# Changing a minibinder against a Roadblock/LAMTOR2 domain protein

The starting design was an 85-residue minibinder that rested two helices against a Roadblock/LAMTOR2 domain-containing protein from Deinococci.

Target sequence: MTNLEDILGRLATRLVGCRVAAVAAMDGLLVERYPAEGEGPEVQRAPGAAELEHVAADLTSSLSLLAGEISRQLGSRIDEVIALGESGGYLARRVGDDLFCFVMVNANADLGSVRREVEGVCRELAAVFA

Starting design: DEEEKFKLWRQLMFKLAKRLYELAEQNDDVDKFMAVFDRFMRLAHKYKKNSGDDDAPVFDKFVEVMEEFREEYLEEEEEIEEKKQ

In silico complex, binder last:
């Protein structure tokens, strides 16, 4: 019972409003996702493969961005990116140097829960991969 | 627990290898292929450093196959570029 799809499945089903949970490499490569394209109820229907690849690439750019003064003030790299809009959002968090975990959520999601659950999964994955 | 880690590592490495084959098949972004390949090798190093395990010979062969694949892909790409000139 120990594969990436199972880990992501537990994450996705624990989060209200989750459309998809995924792991990607820091070069923008999608490694695994849950659920598969088009699955789920209409209000949290999982995105298509092309859409998810574009999201992964954009999140990689955001996590890799060295924002001058912000990076200097942080004293470290960016480890988490949150993007929220009226209809939902994305949260991505690094897993060591090479990977990140992210979710796409709709407007029903609770940000505190999303952050907590993604952080927990990232700790689990980092214990393996970092 | 260690068995669980090995399963996850192998799954990760397999998925990266599969993606490398897909990138080479598309053959439209050599730089992306090289970036993903460099990451594959970095993660392979971490796995071997952390494991010292029963799979090491099989994993070493897997990495060797992927290095040969990279060489073949880059040679074919170079030949294609030369023919365009």
């Amino acid at each position: 019972m120990t594969n990436l799809e199972d880990i992501l499945g537990r994450l996705a089903t624990r989060l209200v409003g989750c459309r998809v949970a995924a792991v990607a490499a820091m070069d923008g490569l999608l490694v695994e996702r849950y659920p598969a394209e088009g699955e789920g109820p209409e209000v949290q229907r999982a995105p298509g493969a092309a859409e998810l690849e574009h999201v992964a690439a954009d999140l990689t750019s955001s996590l890799s961005l060295l924002a001058g003064e912000i990076s200097r003030q942080l004293g470290s790299r960016i480890d988490e990116v949150i993007a929220l809009g009226e209809s939902g959002g994305y949260l991505a968090r690094r897993v060591g140097d090479d990977l990140f975990c992210f979710v796409m959520v709709n407007a029903n999601a609770d940000l505190g829960s999303v952050r907590r659950e993604v952080e927990g999964v990232c700790r689990e994955l980092a214990a393996v991969f970092a | 627990d260690e068995e669980e880690k090995f399963k996850l590592w192998r799954q990760l490495m397999f998925k990266l290898a599969k993606r490398l084959y897909e990138l080479a098949e598309q053959n439209d972004d050599v730089d992306k292929f090289m970036a993903v390949f460099d990451r594959f090798m970095r993660l392979a190093h971490k796995y071997k450093k952390n494991s010292g395990d029963d799979d090491a010979p099989v994993f070493d062969k897997f990495v060797e196959v992927m290095e040969e694949f990279r060489e073949e892909y880059l040679e074919e790409e170079e030949e294609i570029e030369e023919k365009k000139q």

The binder's first helix laid L8, W9, L12 and L16 across a hydrophobic surface that included target L4, I7, L29, V31, L99, V128 and F129. Beside them, binder K15 formed a salt bridge with target E32. The second helix presented R39, R42 and K46 to an acidic patch made by the target's loop residues D27 and D98.

All structures and outcomes here were computed, and no binding was measured. Each mutant was built on the best design so far, called the working design, and compared with it.

## E4P, L8K and R39P

In the binder's first helix, E4 grazed target T2, and L8 nestled among target N3, L4, I7, V128 and F129. In the second, R39 paired with target D27 and D98.

Together, the changes were predicted to make a far poorer binder, with no reliable pose. Proline disrupts helices and lysine is costly to bury, so any of them could have been responsible.

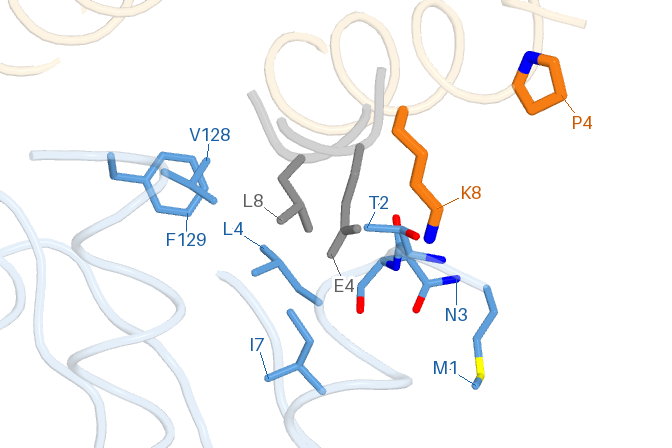
L8K and E4P, laid onto the earlier pose near target T2, L4 and F129, with old side chains gray, new ones orange and target residues blue. These views use one predicted model apiece and draw its polar contacts as dashes; a bond that most other predictions lack is treated as absent in the text.

## W9L

Binder W9 lay against V128 and F129 at the end of the target's last helix and hydrogen-bonded to the V128 backbone.

Predicted affinity for W9L was far lower, and the model could not place the binder confidently. Leucine's side chain is hydrophobic but cannot donate a hydrogen bond, which suggested that this site needed more than a greasy contact.

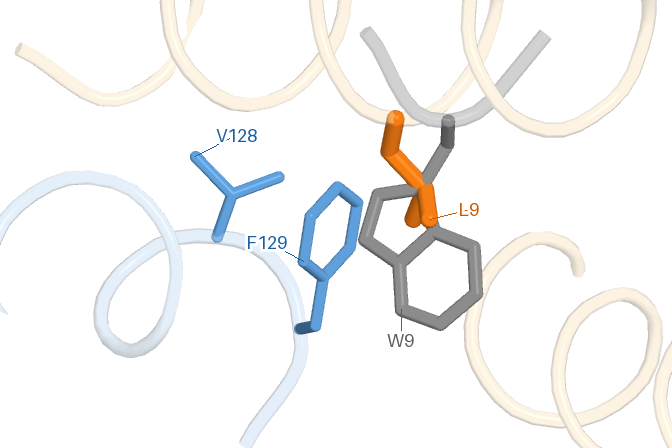
W9L beside target V128 and F129.

## L8F, L16F and R42Q

Binder L8 sat between the target's first and last helices, L16 touched target L29, and R42 formed a salt bridge with target D98.

This combination greatly worsened predicted binding and gave no dependable pose. The larger rings may have crowded the interface, and glutamine removed a charge, but their effects could not be separated.

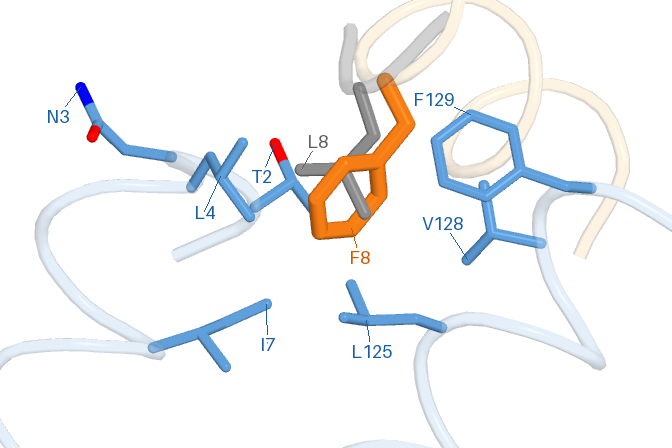
L8F among target L4, I7, V128 and F129.

## E4D, L8K and L12I

Binder E4 lay at the rim by target T2. L8 and L12 were more central, both touching target F129, with L12 also reaching target V31 and L99.

With these changes, the complex was expected to form far less readily, and its arrangement was uncertain. Both mutants carrying L8K had now fared badly, consistent with a hydrophobic site rejecting charge, although neither isolated that change.

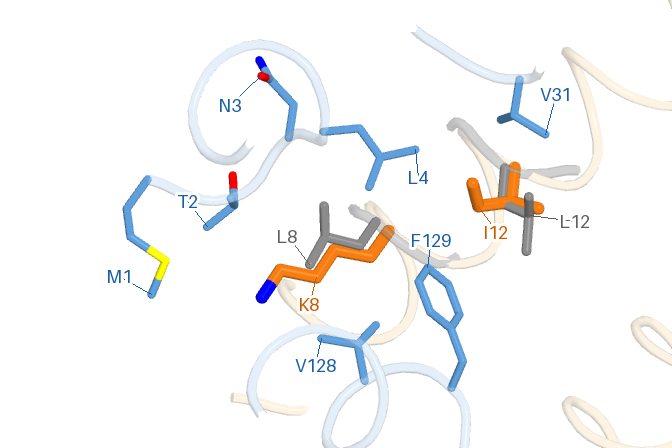
L8K and L12I near target L4, V31 and F129.

## E4F, L12A and L16F

Along the binder's first helix, E4 brushed target T2, L12 covered target V31, L99 and F129, and L16 met target L29.

The modelled interface was worse than the working design's. Binder F4 now lay against target T2, I7 and E124, and F16 against A25, L29 and L99, but A12 retained only F129. Binder W9 lost its hydrogen bond and its contact with F129. These central losses probably outweighed the gains, which included a salt bridge from binder K46 to target D97.

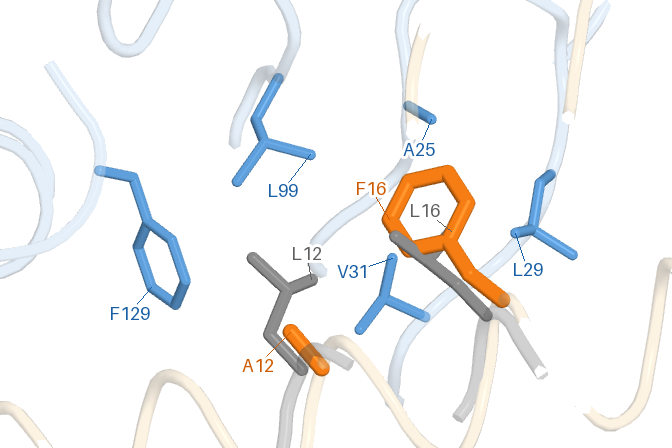
L12A and L16F facing target L29, V31, L99 and F129.

## K5E, Q11S and R39I

Binder K5 leaned on target V128, Q11 hydrogen-bonded to the backbone of target L4, and R39 bridged target D27 and D98.

The mutant was predicted to be a far poorer binder and had no convincing pose. Isoleucine could not replace the salt bridges, while the charge reversal at position 5 and the shortening at 11 may have added to the cost.

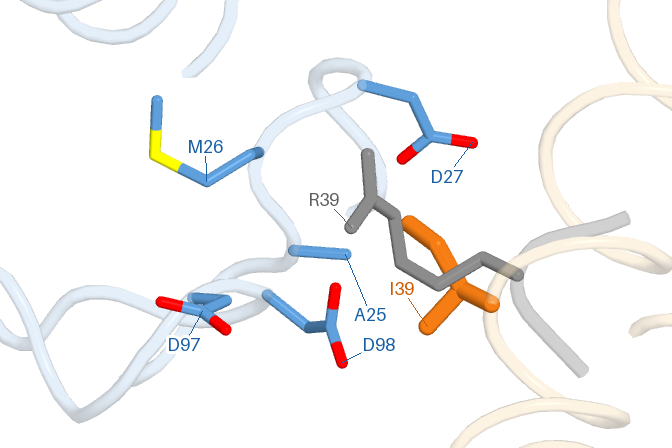
R39I near target M26, D27 and D98.

## R19L

Binder R19, farther along the first helix, rested on L29 in a target strand.

Computed affinity for R19L was similar to the working design's. Leucine kept the contact, and binder K32 and V36 also settled against target L29. A nonpolar stretch of side chain apparently sufficed here, but with no clear gain, R19 was kept.

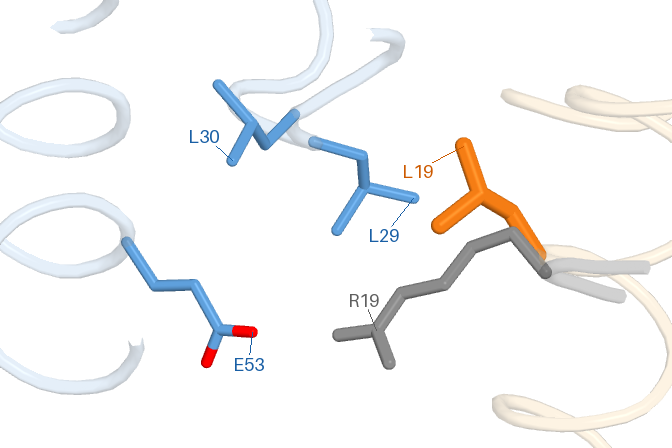
R19L beside target L29, L30 and E53.

## L43K

Binder L43, in the second helix, lay against target D98.

L43K sharply worsened predicted binding, leaving no trustworthy pose. A lysine beside an aspartate might look attractive, but leucine may have supplied close packing that a flexible, charged side chain could not.

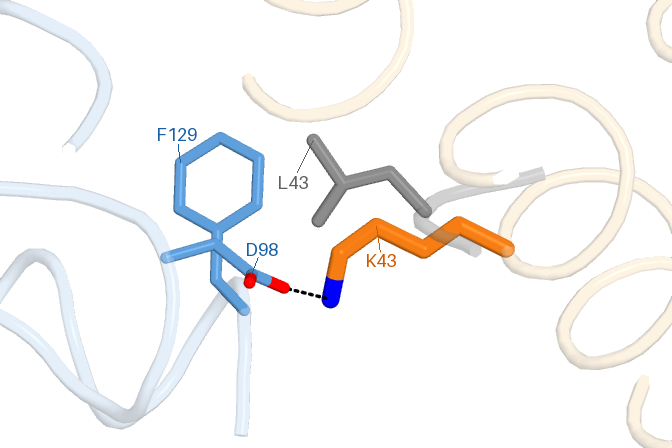
L43K near target D98 and F129.

## L8V, K15M and R39L

Binder L8 filled the space by target I7 and F129. K15 touched target V31 and paired with E32, while R39 paired with target D27 and D98.

The model expected this complex to form far less readily and found no clear placement for it. Shrinking a central leucine while removing salt bridges on both helices offered several possible causes.

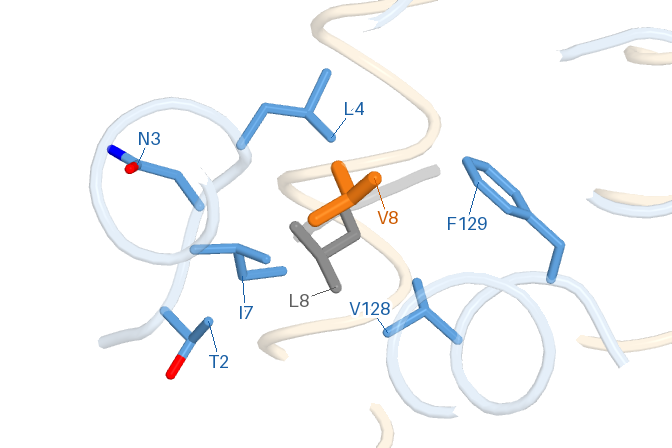
L8V among target L4, I7, V128 and F129.

## E4K, K15I and R42M

Binder E4 scarcely reached target T2, whereas K15 and R42 formed salt bridges with target E32 and D98, respectively.

The predicted interface was far worse, and the pose was unresolved. Positive charge added at the rim seemingly could not make up for the lysine and arginine that had faced acidic partners.

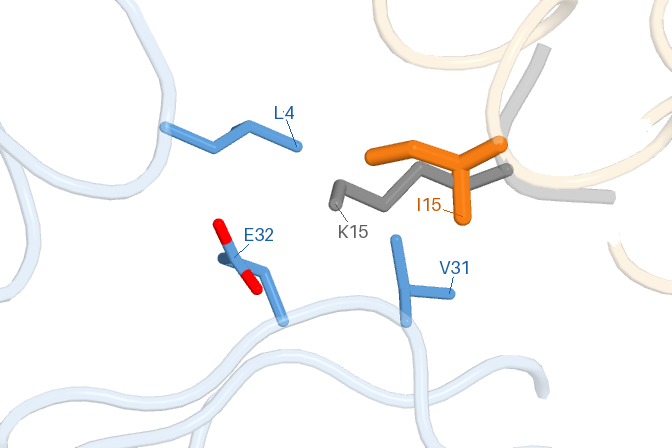
K15I near target L4, V31 and E32.

## W9R

Binder W9 held its ring against target V128 and F129 while donating a hydrogen bond to the V128 backbone.

W9R was predicted to make a far better binder and became the working design. Arginine kept the hydrogen bond and the contact with F129. Binder K46 left target D98 to bond with the F129 backbone, and binder Y47 both bonded to that backbone and lay against F129.

Helix ends expose carbonyl oxygens that favor hydrogen-bond donors and positive charge. Arginine offers both, tryptophan only a donor and leucine neither, which plausibly explained their order.

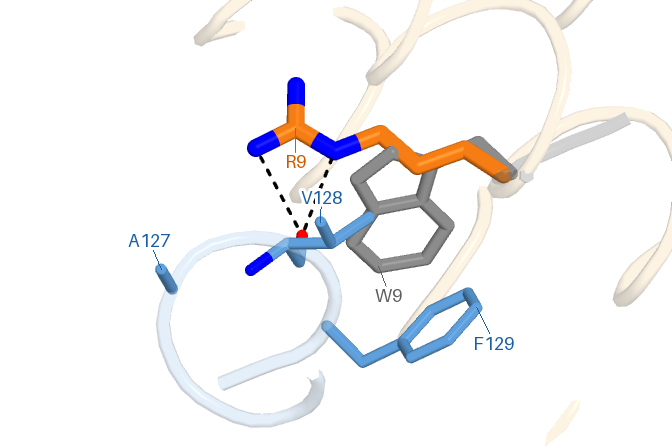
W9R beside target A127, V128 and F129.

## R39Y

In the new working design, binder R39 still formed salt bridges with target D27 and D98.

Predicted affinity for R39Y was lower. Tyrosine touched target A25, M26 and D98 and bonded to the D98 backbone, but the salt bridges vanished, as did binder V36's contact with target D27. This single change suggested that the acidic patch valued charge over aromatic packing.

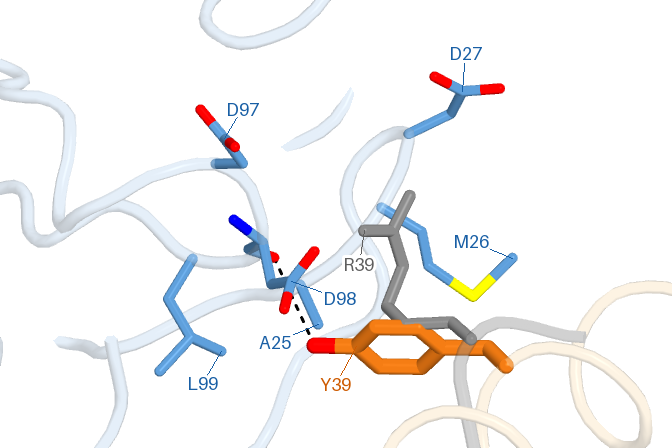
R39Y among target A25, M26, D27 and D98.

## K15Y, K32V and Y47I

Binder K15 paired with target E32. On the binder's second helix, K32 bonded to the backbone of target D27, and Y47 to that of target F129.

This set greatly weakened predicted binding, and no credible pose emerged. Each change threatened a different polar anchor, so none could be singled out. W9R remained the only change carried forward.

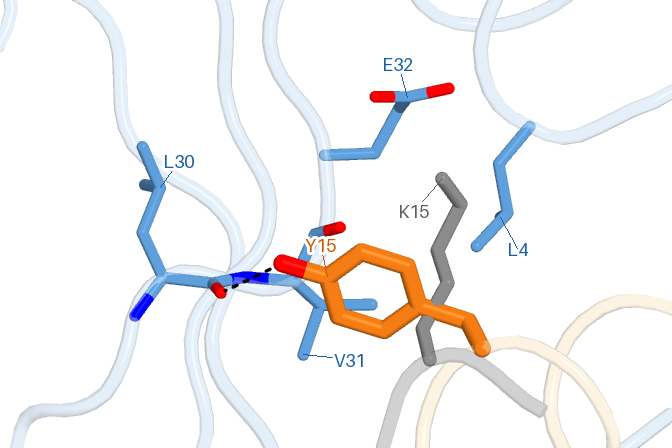
K15Y near target L4, V31 and E32.

## K32A, R39K and R42L

These binder residues all faced the acidic patch: K32 met the backbone of target D27, R39 bridged D27 and D98, and R42 paired with D98.

The mutant complex was expected to form far less readily. Binder A32 made no lasting contact, L42 only skimmed target D98, and K39 paired with D98 alone. Although binder K46 regained its salt bridge to D98, releasing target D27 was probably costly.

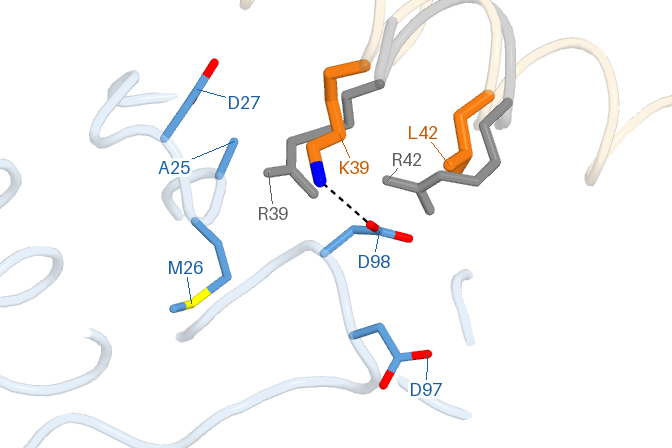
R39K and R42L near target D27, D97 and D98.

## K5Y, K15L and L43K

Binder K5 touched target V128, K15 lay on target V31 while pairing with E32, and L43 rested against target D98.

The computed interface was far worse than the working design's. Binder Y5 touched target A127 and V128, L15 kept only V31, and K43 bonded to D98 and the F129 backbone. Meanwhile, binder L8, R9 and L12 lost contact with target L4, F129 and V31, respectively. As with L43K alone, placing lysine near the aspartate brought no overall benefit, perhaps because packing suffered.

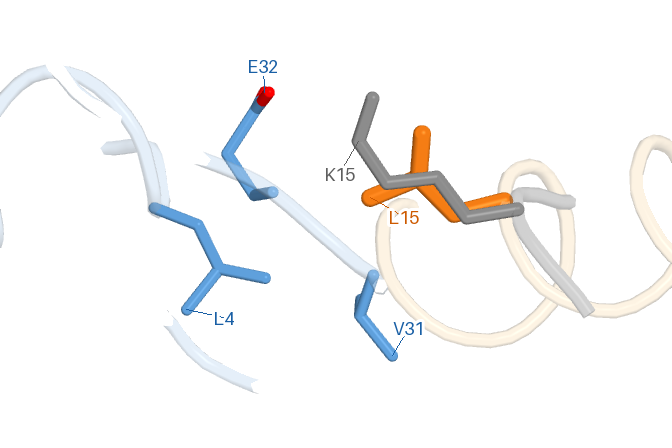
K15L beside target L4, V31 and E32.

## K5I

Binder K5 lay against target V128, near the end of that helix.

K5I was predicted to leave a far poorer binder. Isoleucine still touched V128, so the contacts did not explain the drop. Lysine's charge may have suited the helix end, an idea also consistent with the mutants carrying K5E and K5Y.

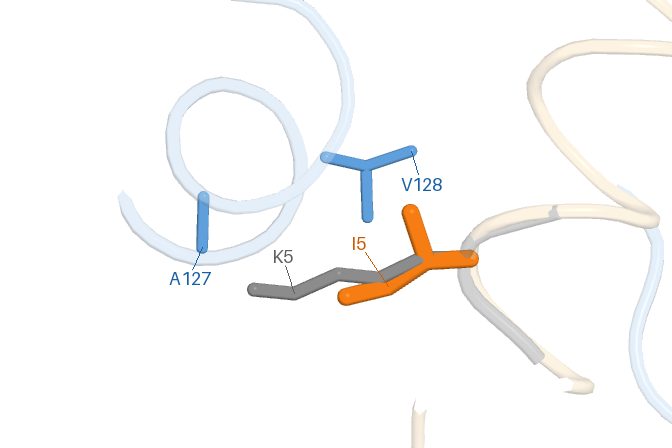
K5I beside target A127 and V128.

## L8R, A35F and R39A

Binder L8 occupied the hydrophobic site by target I7 and F129, A35 just reached target D27, and R39 paired with D27 and D98.

Predicted affinity was far lower, and the binder adopted a different pose. Its R8 made no stable contact, F35 took over the site around target L4, I7, V128 and F129, and A39 touched F129. The shift suggested that this site preferred a hydrophobic occupant, even from the other helix.

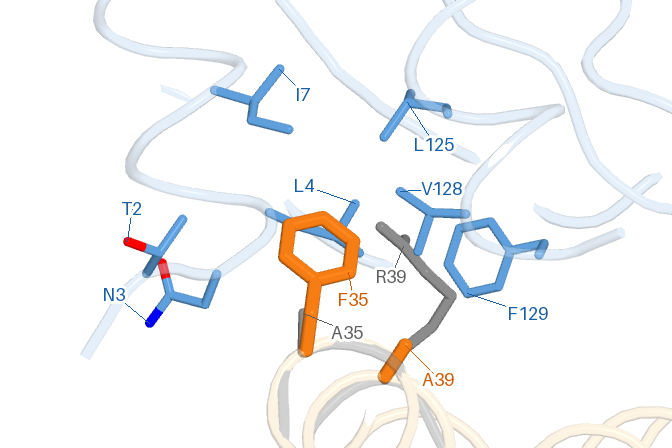
A35F and R39A near target L4, I7 and F129, with the old binder laid onto the new pose.

## Q11D, L20I and Q26R

Binder Q11 touched target L4 and bonded to its backbone. L20 and Q26, later in the first helix, had no persistent target contacts.

These changes improved predicted binding and were carried forward. Binder R26 formed a new salt bridge with target E53, and I20 grazed target L29. D11 kept the backbone bond, despite lying near the like charge of target E5, which binder K15 now paired with. Binder L8 and L12 lost their contacts with target L4 and V31, respectively. The added salt bridges plausibly drove the gain, but no single change could be credited.

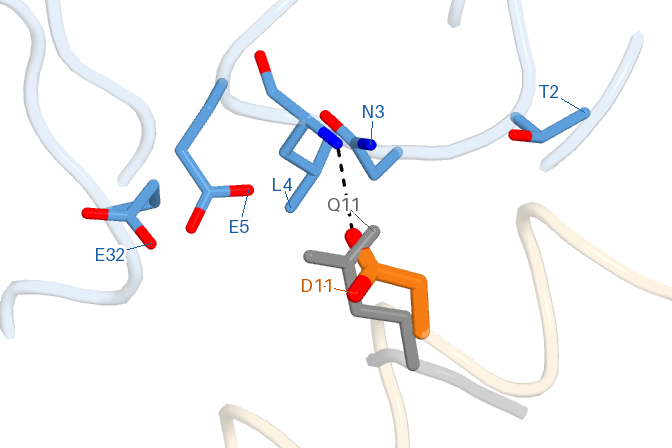
Q11D near target N3, L4 and E5.

## What the target wants from a binder

The best design carried W9R, Q11D, L20I and Q26R. It was predicted to bind far better than the starting design, with a confidently modelled interface.

Final design: DEEEKFKLRRDLMFKLAKRIYELAERNDDVDKFMAVFDRFMRLAHKYKKNSGDDDAPVFDKFVEVMEEFREEYLEEEEEIEEKKQ

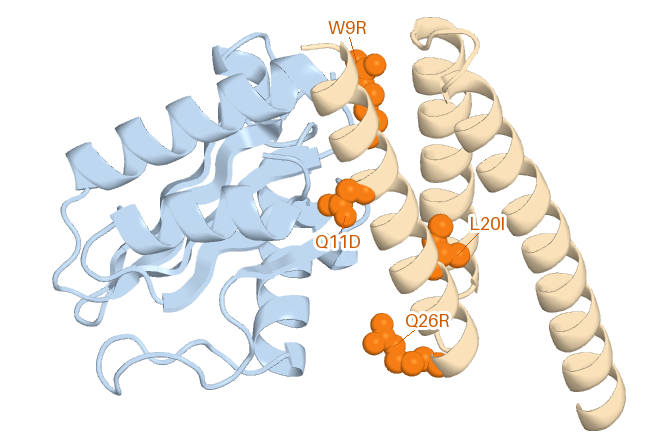
The final complex, with the target pale blue, the binder pale orange and side chains that differ from the start as orange spheres.

The predictions favored a hydrophobic center, with leucines at binder positions 8 and 12 against target F129 and its neighbors, although these were only changed in combinations. Around the target's last helix they favored hydrogen-bond donors and positive charge: binder R9 above all, along with K5, K46 and Y47.

Basic side chains suited the acidic surroundings, with binder R39 facing target D27 and D98, R42 facing D98, K15 facing E5 and E32, and R26 facing E53. Binder position 43 preferred leucine to lysine, position 19 accepted arginine or leucine, and position 11 bonded to the target L4 backbone as either glutamine or aspartate.

The predictions argued against putting charge at binder position 8 or 43, placing aliphatic residues at 5 or 9, and trading salt bridges for extra hydrophobic contact.